Researcher: The target is a pyridoxamine 5'-phosphate oxidase N-terminal domain-containing protein from Actinomycetes, and the binder is an antibody Fv.

Target: MTAVIPDSAFGARVRGRLARERVIWLTTVGADGTPQPNPVWFLWEGGDSLLIYNRANARRLAHLRRGPQVSLHFDTDGAGGDVVVFKGEARILEGHLLAGGVPGYIGKYRDQIAGWGVEKFEQDYPIAMRVRLISLRGF

Starting binder: VH: EVQLVESGAEVKKPGSSVKVSCKASGYTFTSYDIHWVRQAPGQGLEWMGGIFPNIKFAYYAQKFQGRVTITADESTSTAYMELSSLRSEDTAVYYCARVDYKEYDYLDVWGQGTTVTVSS VL: QSALTQPASVSGSLGQSVTISCTGTSSDSLGYYFVSWYQQHPGKAPNLMIYEKYRAKGVSNRFSGSKSGNTASLTISGLQAEDEADYYCSSSFYSVPHVFGGGTKLTVL

The predicted pose of the binder on its target:
Amino acid sequence: MTAVIPDSAFGARVRGRLARERVIWLTTVGADGTPQPNPVWFLWEGGDSLLIYNRANARRLAHLRRGPQVSLHFDTDGAGGDVVVFKGEARILEGHLLAGGVPGYIGKYRDQIAGWGVEKFEQDYPIAMRVRLISLRGF
Amino acid sequence: EVQLVESGAEVKKPGSSVKVSCKASGYTFTSYDIHWVRQAPGQGLEWMGGIFPNIKFAYYAQKFQGRVTITADESTSTAYMELSSLRSEDTAVYYCARVDYKEYDYLDVWGQGTTVTVSS
Amino acid sequence: QSALTQPASVSGSLGQSVTISCTGTSSDSLGYYFVSWYQQHPGKAPNLMIYEKYRAKGVSNRFSGSKSGNTASLTISGLQAEDEADYYCSSSFYSVPHVFGGGTKLTVL
């Protein structure tokens, strides 16, 4: 479908990171124009789609009122290698299922939410956001 | 040694329910998932659903949503699968299997299977 | 998720190699999912053989798995009579959903 992630050794590595990484850095732009990076949990839905759940008062939600453009990146290998950076467009999903209605998301984070439980997580992170990946750069 | 031991064979009438147990031993029960997979005579494997016991979260294949209930009892290290409103096409062998989800997902240990026959 | 397509049967002679394919129904779907392979002899429960490219504990090095694009493959070298069985691929993502292929009957000639 989309060619955002190439059919190459790099693309295979990027798909592996999307499938297995627990955290990605999501950067939104604040009202004063300052980029605001935050670590977030995410579920890769295949292709070019990431699903993120947010607290109702997360400042990044207000940032998106200015425009949907975001940047996302993984940590490097600690020496500036294995670089994966996306441009994306984020949107808040009206009426989307809470996390408990997305078993893949719960499965990915089951160990991290074990102390809270699914209901508590849903109460704390009720706002669904989907990021469409637009372009990829790295090495 | 890791083992999953299922309850014995069942013969049921259409419209009734069956509850199959899966007793786990040899590992920490809450550190792995339990899935249920069935196989009708002469047919392939069909996934029904599973449970994350550490958060008591059950999930189901769409085909079985509303008819299957999967539960787990940590104190006895036992998972259960209950299928209601049985039909003749539910005649199958029902397997429980343990999922190792640490790096990848795979069904590393299987129960011996429970034969459920639905007939009038 | 997507159905997985396997050939209904394959055959090979003792000592030869065979490859069983497993293909997803949408582009890149197996690149997204974790893939595993199961062997089932008649009247027995399935046994895990391969997960991604790794052999399960106790599985002979005659068995190997690979995945490229939308196709996963199980290769069995040095065929032996005991390899005659049904073989299933499966795909999953964080335990949900699991999808099984239709199964492949391997006949050793």

Where is the site?

Modeller: It spans helical stretches around Arg15 to Arg20 and Gly100 to Val118, plus strand residues Leu43 and Trp44. Target residues carry no prefix, while H: and L: mark the binder's heavy and light chains, each numbered sequentially. All structures and binding outcomes here are computed, not measured.

Researcher: The baseline is the best design so far, initially the starting one. What does the mutation H:Tyr101Ile do?

Modeller: Predicted affinity decreases sharply. In CDR-H3, the tyrosine lies against Arg110 and Asp111 and hydrogen-bonds to the aspartate. With isoleucine, no reliable binding pose emerges. It has neither a flat ring nor a hydroxyl, which may be why.

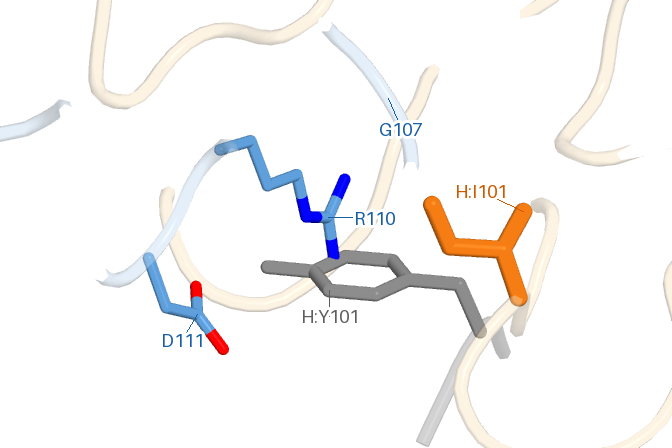
H:Tyr101Ile near Arg110 and Asp111, with the old side chain gray, the new one orange and target residues blue. Each close-up shows one of several predicted models, with close polar atoms joined by dashes; the description keeps to bonds found in a majority of the models.

Researcher: What about H:Asp33Pro + L:Asp28Pro + L:Ser95Asn?

Modeller: Computed binding goes down a long way. H:Asp33 in CDR-H1 loses its salt bridge to Arg110, L:Asp28 in CDR-L1 loses its bridge to Arg15, and L:Ser95 in CDR-L3 gives up a hydrogen bond to Arg110. H:Tyr101 also lets go of Asp111. The backbone of H:Ser31 picks up Arg110, apparently too little compensation, though no single mutation can be blamed.

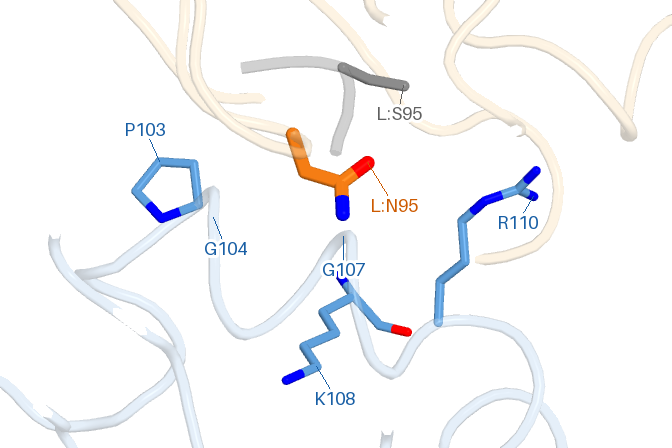
L:Ser95Asn near Gly107, Lys108 and Arg110.

Researcher: And H:Tyr101Glu?

Modeller: It is predicted to be strongly deleterious, and the binder cannot be placed with confidence. Glutamate removes the ring that rests on Arg110 and probably brings a negative charge close to Asp111, where tyrosine offers a hydrogen bond.

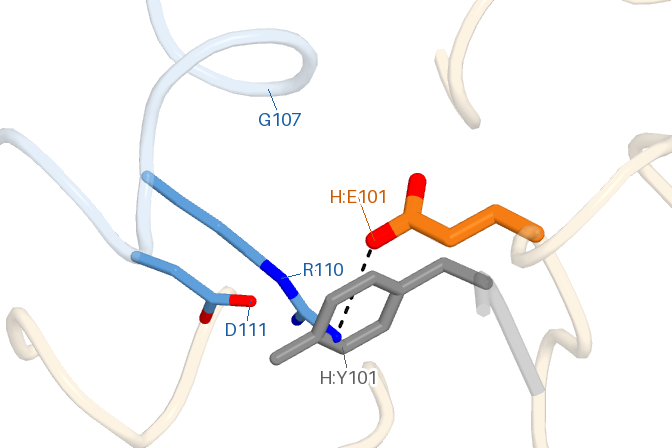
H:Tyr101Glu beside Gly107, Arg110 and Asp111.

Researcher: How does H:Asn54His fare in CDR-H2?

Modeller: It is predicted to weaken binding. Asparagine hydrogen-bonds to Asp111, whereas histidine leans on Arg110 and Ala114. Packing is also lost between H:Ile55 and Ile113 and between H:Tyr101 and Asp111, so the ring may unsettle its neighbours.

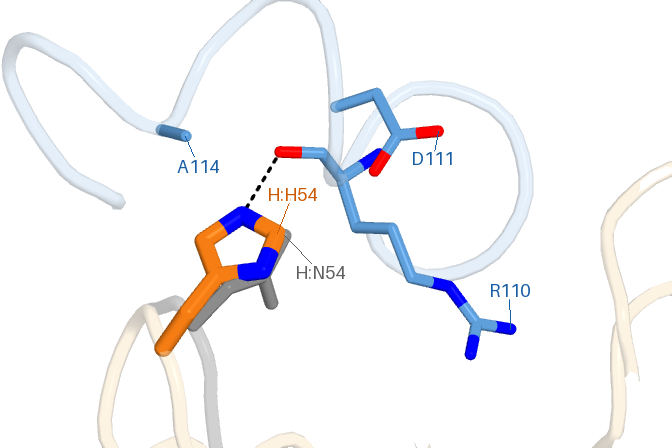
H:Asn54His with Arg110, Asp111 and Ala114.

Researcher: What happens with H:Phe52Gln + H:Tyr104Asp + L:Asp28Tyr?

Modeller: Predicted affinity decreases greatly. In the baseline, H:Phe52 of CDR-H2 covers Ile106, Gly107 and Arg110, H:Tyr104 of CDR-H3 grazes Arg20, and L:Asp28 pairs with Arg15. The candidate has no dependable pose, and the three effects cannot be separated here.

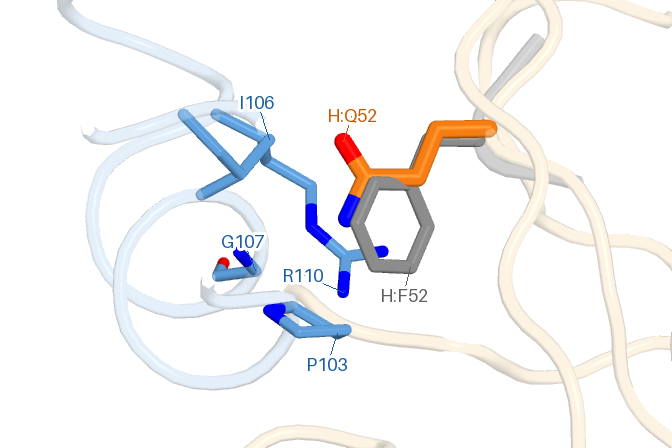
H:Phe52Gln beside Ile106, Gly107 and Arg110.

Researcher: And L:Tyr94Glu in CDR-L3?

Modeller: That is predicted to be very harmful. The tyrosine nestles among Ala19, Leu43, Gly107 and Lys108 and hydrogen-bonds to the Ala19 backbone, while its own backbone bonds to Arg110. Glutamate yields no trustworthy pose, plausibly because a charge is costly to bury in this largely nonpolar spot.

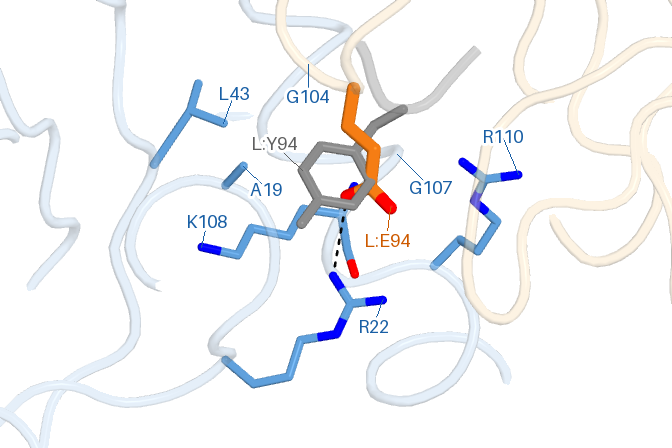
L:Tyr94Glu among Ala19, Leu43, Gly107 and Lys108.

Researcher: What of H:Tyr59Phe + L:Tyr94Ile + L:Ser95Lys?

Modeller: The combination is predicted to be neutral, so the baseline stays. H:Phe59 in CDR-H2 keeps the contact with Pro103. L:Ile94 meets Leu43 and Trp44 without the tyrosine's hydrogen bonds, and L:Lys95 loses the bond to Arg110. L:Phe93 leaves Ala19 and Leu43, while L:Tyr32 gains Arg15 and Gly47. A shifted fit may offset the losses.

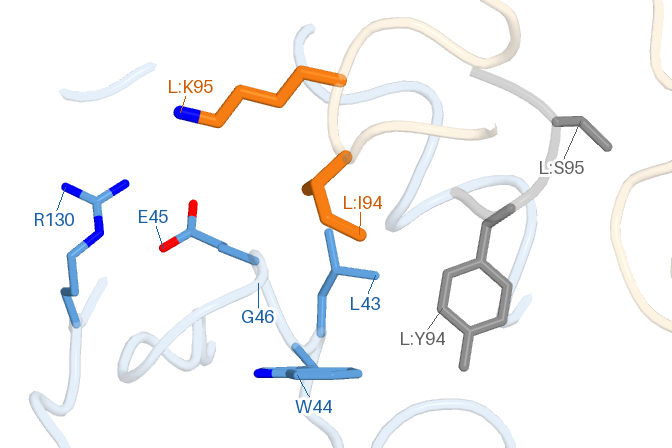
L:Tyr94Ile + L:Ser95Lys near Leu43 and Trp44, with the old binder overlaid on the new pose.

Researcher: How about H:Asp33Gln + H:Phe52Val + H:Ile55Phe?

Modeller: Computed binding goes down steeply, with no credible pose. The mutations remove the charge that pairs with Arg110, replace the ring over Ile106 and Gly107, and enlarge a CDR-H2 side chain fitted against Arg110, Ile113 and Ala114. Any of these could contribute.

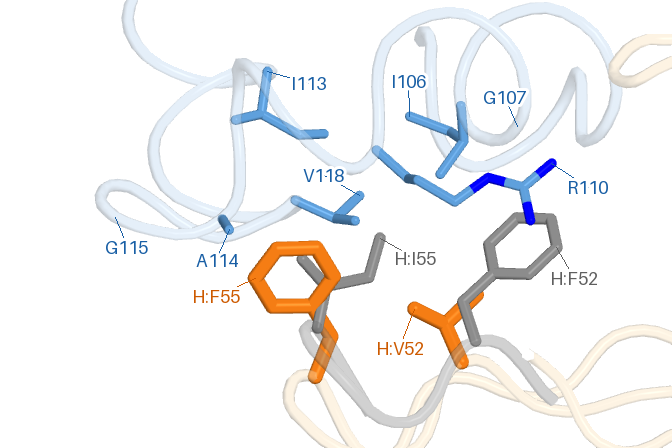
H:Ile55Phe + H:Phe52Val overlaid on the earlier pose, near Ile106, Arg110, Ile113 and Ala114.

Researcher: What does H:Phe52Gln do alone?

Modeller: It is predicted to weaken binding severely, again leaving the pose uncertain. A flexible, polar amide seems a poor substitute for a ring lying across Ile106, Gly107 and Arg110. This mutation could by itself account for the earlier triple containing it, though that does not clear its partners.

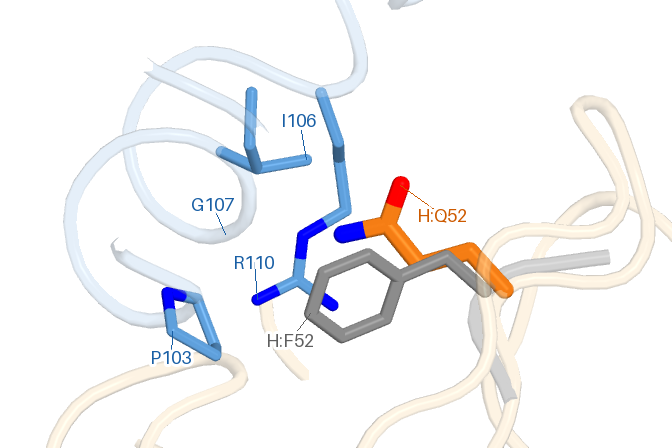
H:Phe52Gln superimposed on the earlier pose, with Pro103, Ile106, Gly107 and Arg110.

Researcher: And L:Tyr33Asp in CDR-L1?

Modeller: Predicted affinity decreases. Neither side chain holds a lasting contact with the target, so direct contacts do not explain it. Nearby, L:Phe34 loses Arg20, L:Phe93 loses Leu43, and L:Tyr32 trades Glu45 for Arg15. Perhaps L:Tyr33 supports the loop's shape.

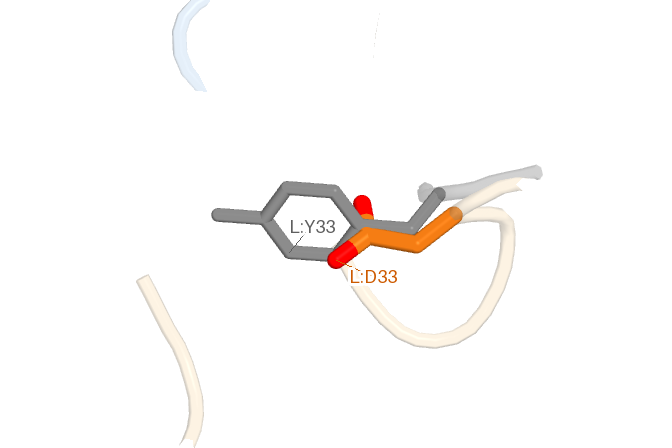
L:Tyr33Asp, with no target residue near enough to draw.

Researcher: What comes of H:Tyr101Phe + L:Tyr32Asn + L:Phe34Thr?

Modeller: This candidate is predicted to be deleterious. H:Phe101 stays against Arg110 but cannot hydrogen-bond to Asp111. In CDR-L1, L:Asn32 still touches Trp44 but loses the bond to its backbone and the contacts with Glu45 and Gly46, while L:Thr34 no longer reaches Arg20. The blame cannot be divided, but a pose survives, unlike with H:Ile101 or H:Glu101, hinting that the ring matters there.

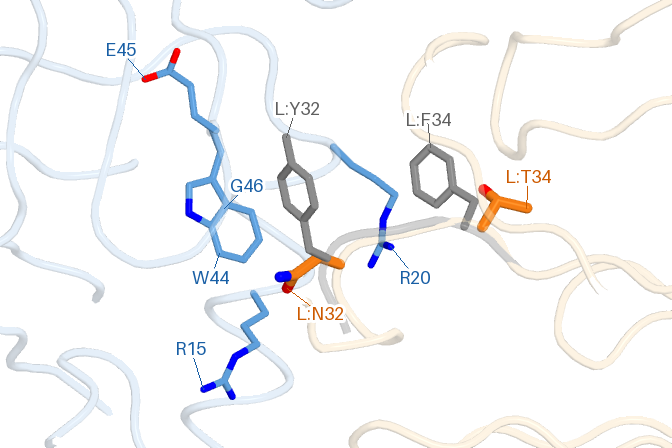
L:Tyr32Asn + L:Phe34Thr with Arg20, Trp44, Glu45 and Gly46.

Researcher: How does L:Phe93Leu fare in CDR-L3?

Modeller: Predicted affinity increases, and this becomes the baseline. Leucine keeps the contact with Ala19 and gives up Leu43. L:Tyr32 exchanges Glu45 for Arg15, and H:Asn54 loses its bond to Asp111. The smaller side chain may let the loops settle more comfortably, but the contacts offer no clear explanation.

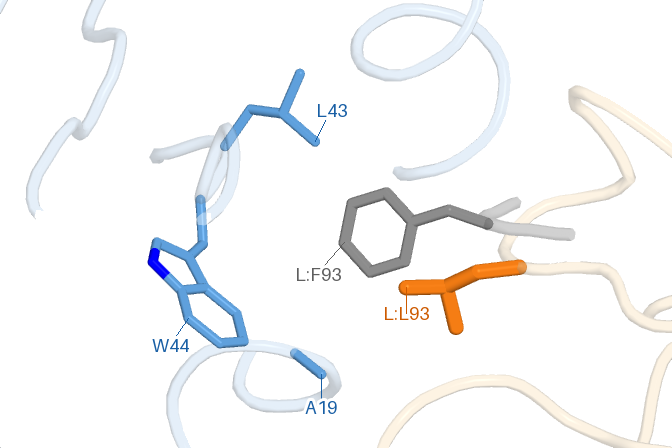
L:Phe93Leu beside Ala19, Leu43 and Trp44.

Researcher: On that baseline, what about H:Asn54Ile + L:Phe34Tyr + L:Pro97Asn?

Modeller: The set is predicted to be beneficial, and all three are carried forward. L:Tyr34 still rests against Arg20 and adds a hydrogen bond to it. H:Ile54 only brushes the target, as the asparagine does in the previous baseline, and neither L:Pro97 nor L:Asn97 in CDR-L3 engages it steadily. Meanwhile H:Phe52 loses Ile106 and Gly107, and L:Ser95 loses its bond to Arg110. The new hydroxyl is a plausible source of the gain, but no candidate isolates it.

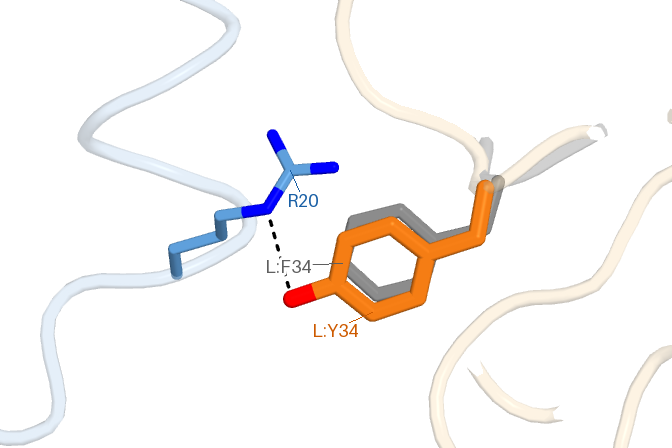
L:Phe34Tyr next to Arg20.

Researcher: And H:Ile55Leu + L:Ser27Glu + L:Tyr94Leu?

Modeller: Computed binding goes down, so the baseline stands. H:Leu55 extends its reach from Ala114 to Arg110, Ile113 and Val118. However, L:Leu94 loses Leu43, Gly107 and the hydrogen bond to Ala19, keeping Gly104, Lys108 and the backbone bond to Arg110. In CDR-L1, L:Glu27 makes no stable contact, like the serine, and neighbouring L:Asp28 loses its salt bridge to Arg15. The light-chain losses may outweigh the added packing.

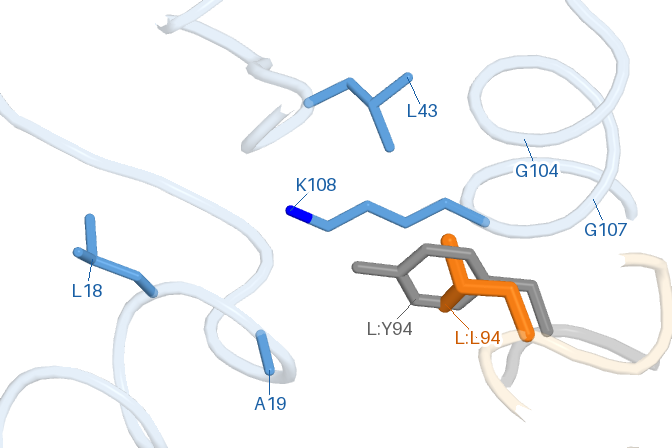
L:Tyr94Leu among Ala19, Leu43, Gly104 and Lys108.

Researcher: Which design is best overall?

Modeller: The one carrying L:Phe93Leu + H:Asn54Ile + L:Phe34Tyr + L:Pro97Asn. Its predicted binding is far better than the start's, and its interface is modelled with confidence.

Final binder: VH: EVQLVESGAEVKKPGSSVKVSCKASGYTFTSYDIHWVRQAPGQGLEWMGGIFPIIKFAYYAQKFQGRVTITADESTSTAYMELSSLRSEDTAVYYCARVDYKEYDYLDVWGQGTTVTVSS VL: QSALTQPASVSGSLGQSVTISCTGTSSDSLGYYYVSWYQQHPGKAPNLMIYEKYRAKGVSNRFSGSKSGNTASLTISGLQAEDEADYYCSSSLYSVNHVFGGGTKLTVL

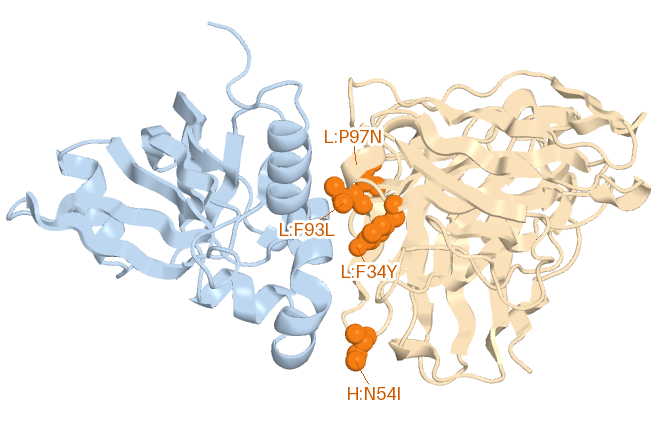
The final complex, with the target pale blue, the binder pale orange and side chains that differ from the start as orange spheres.

Researcher: What does this target want from a binder?

Modeller: The predictions favor surrounding Arg110 with an acid at H:Asp33 and aromatic rings at H:Phe52 and H:Tyr101, the latter also bonding to Asp111. Single mutations support the rings, whereas H:Asp33 and L:Asp28, the partner of Arg15, change only in combinations. H:Phe57, H:Tyr59 and L:Val96 supply nonpolar cover for Pro103.

On the light chain, they favor the smaller hydrophobic L:Leu93 and, as part of a group, L:Tyr34 against Arg20, with L:Tyr32 spanning Arg15, Ala19 and Trp44. The place held by L:Tyr94 appears to need an uncharged, largely hydrophobic side chain: tyrosine links both helical stretches, though isoleucine is tolerated in one combination.

They disfavor acids in place of H:Tyr101, L:Tyr94 or L:Tyr33, isoleucine for H:Tyr101, glutamine for H:Phe52, histidine for H:Asn54, and combinations that break the arginine salt bridges.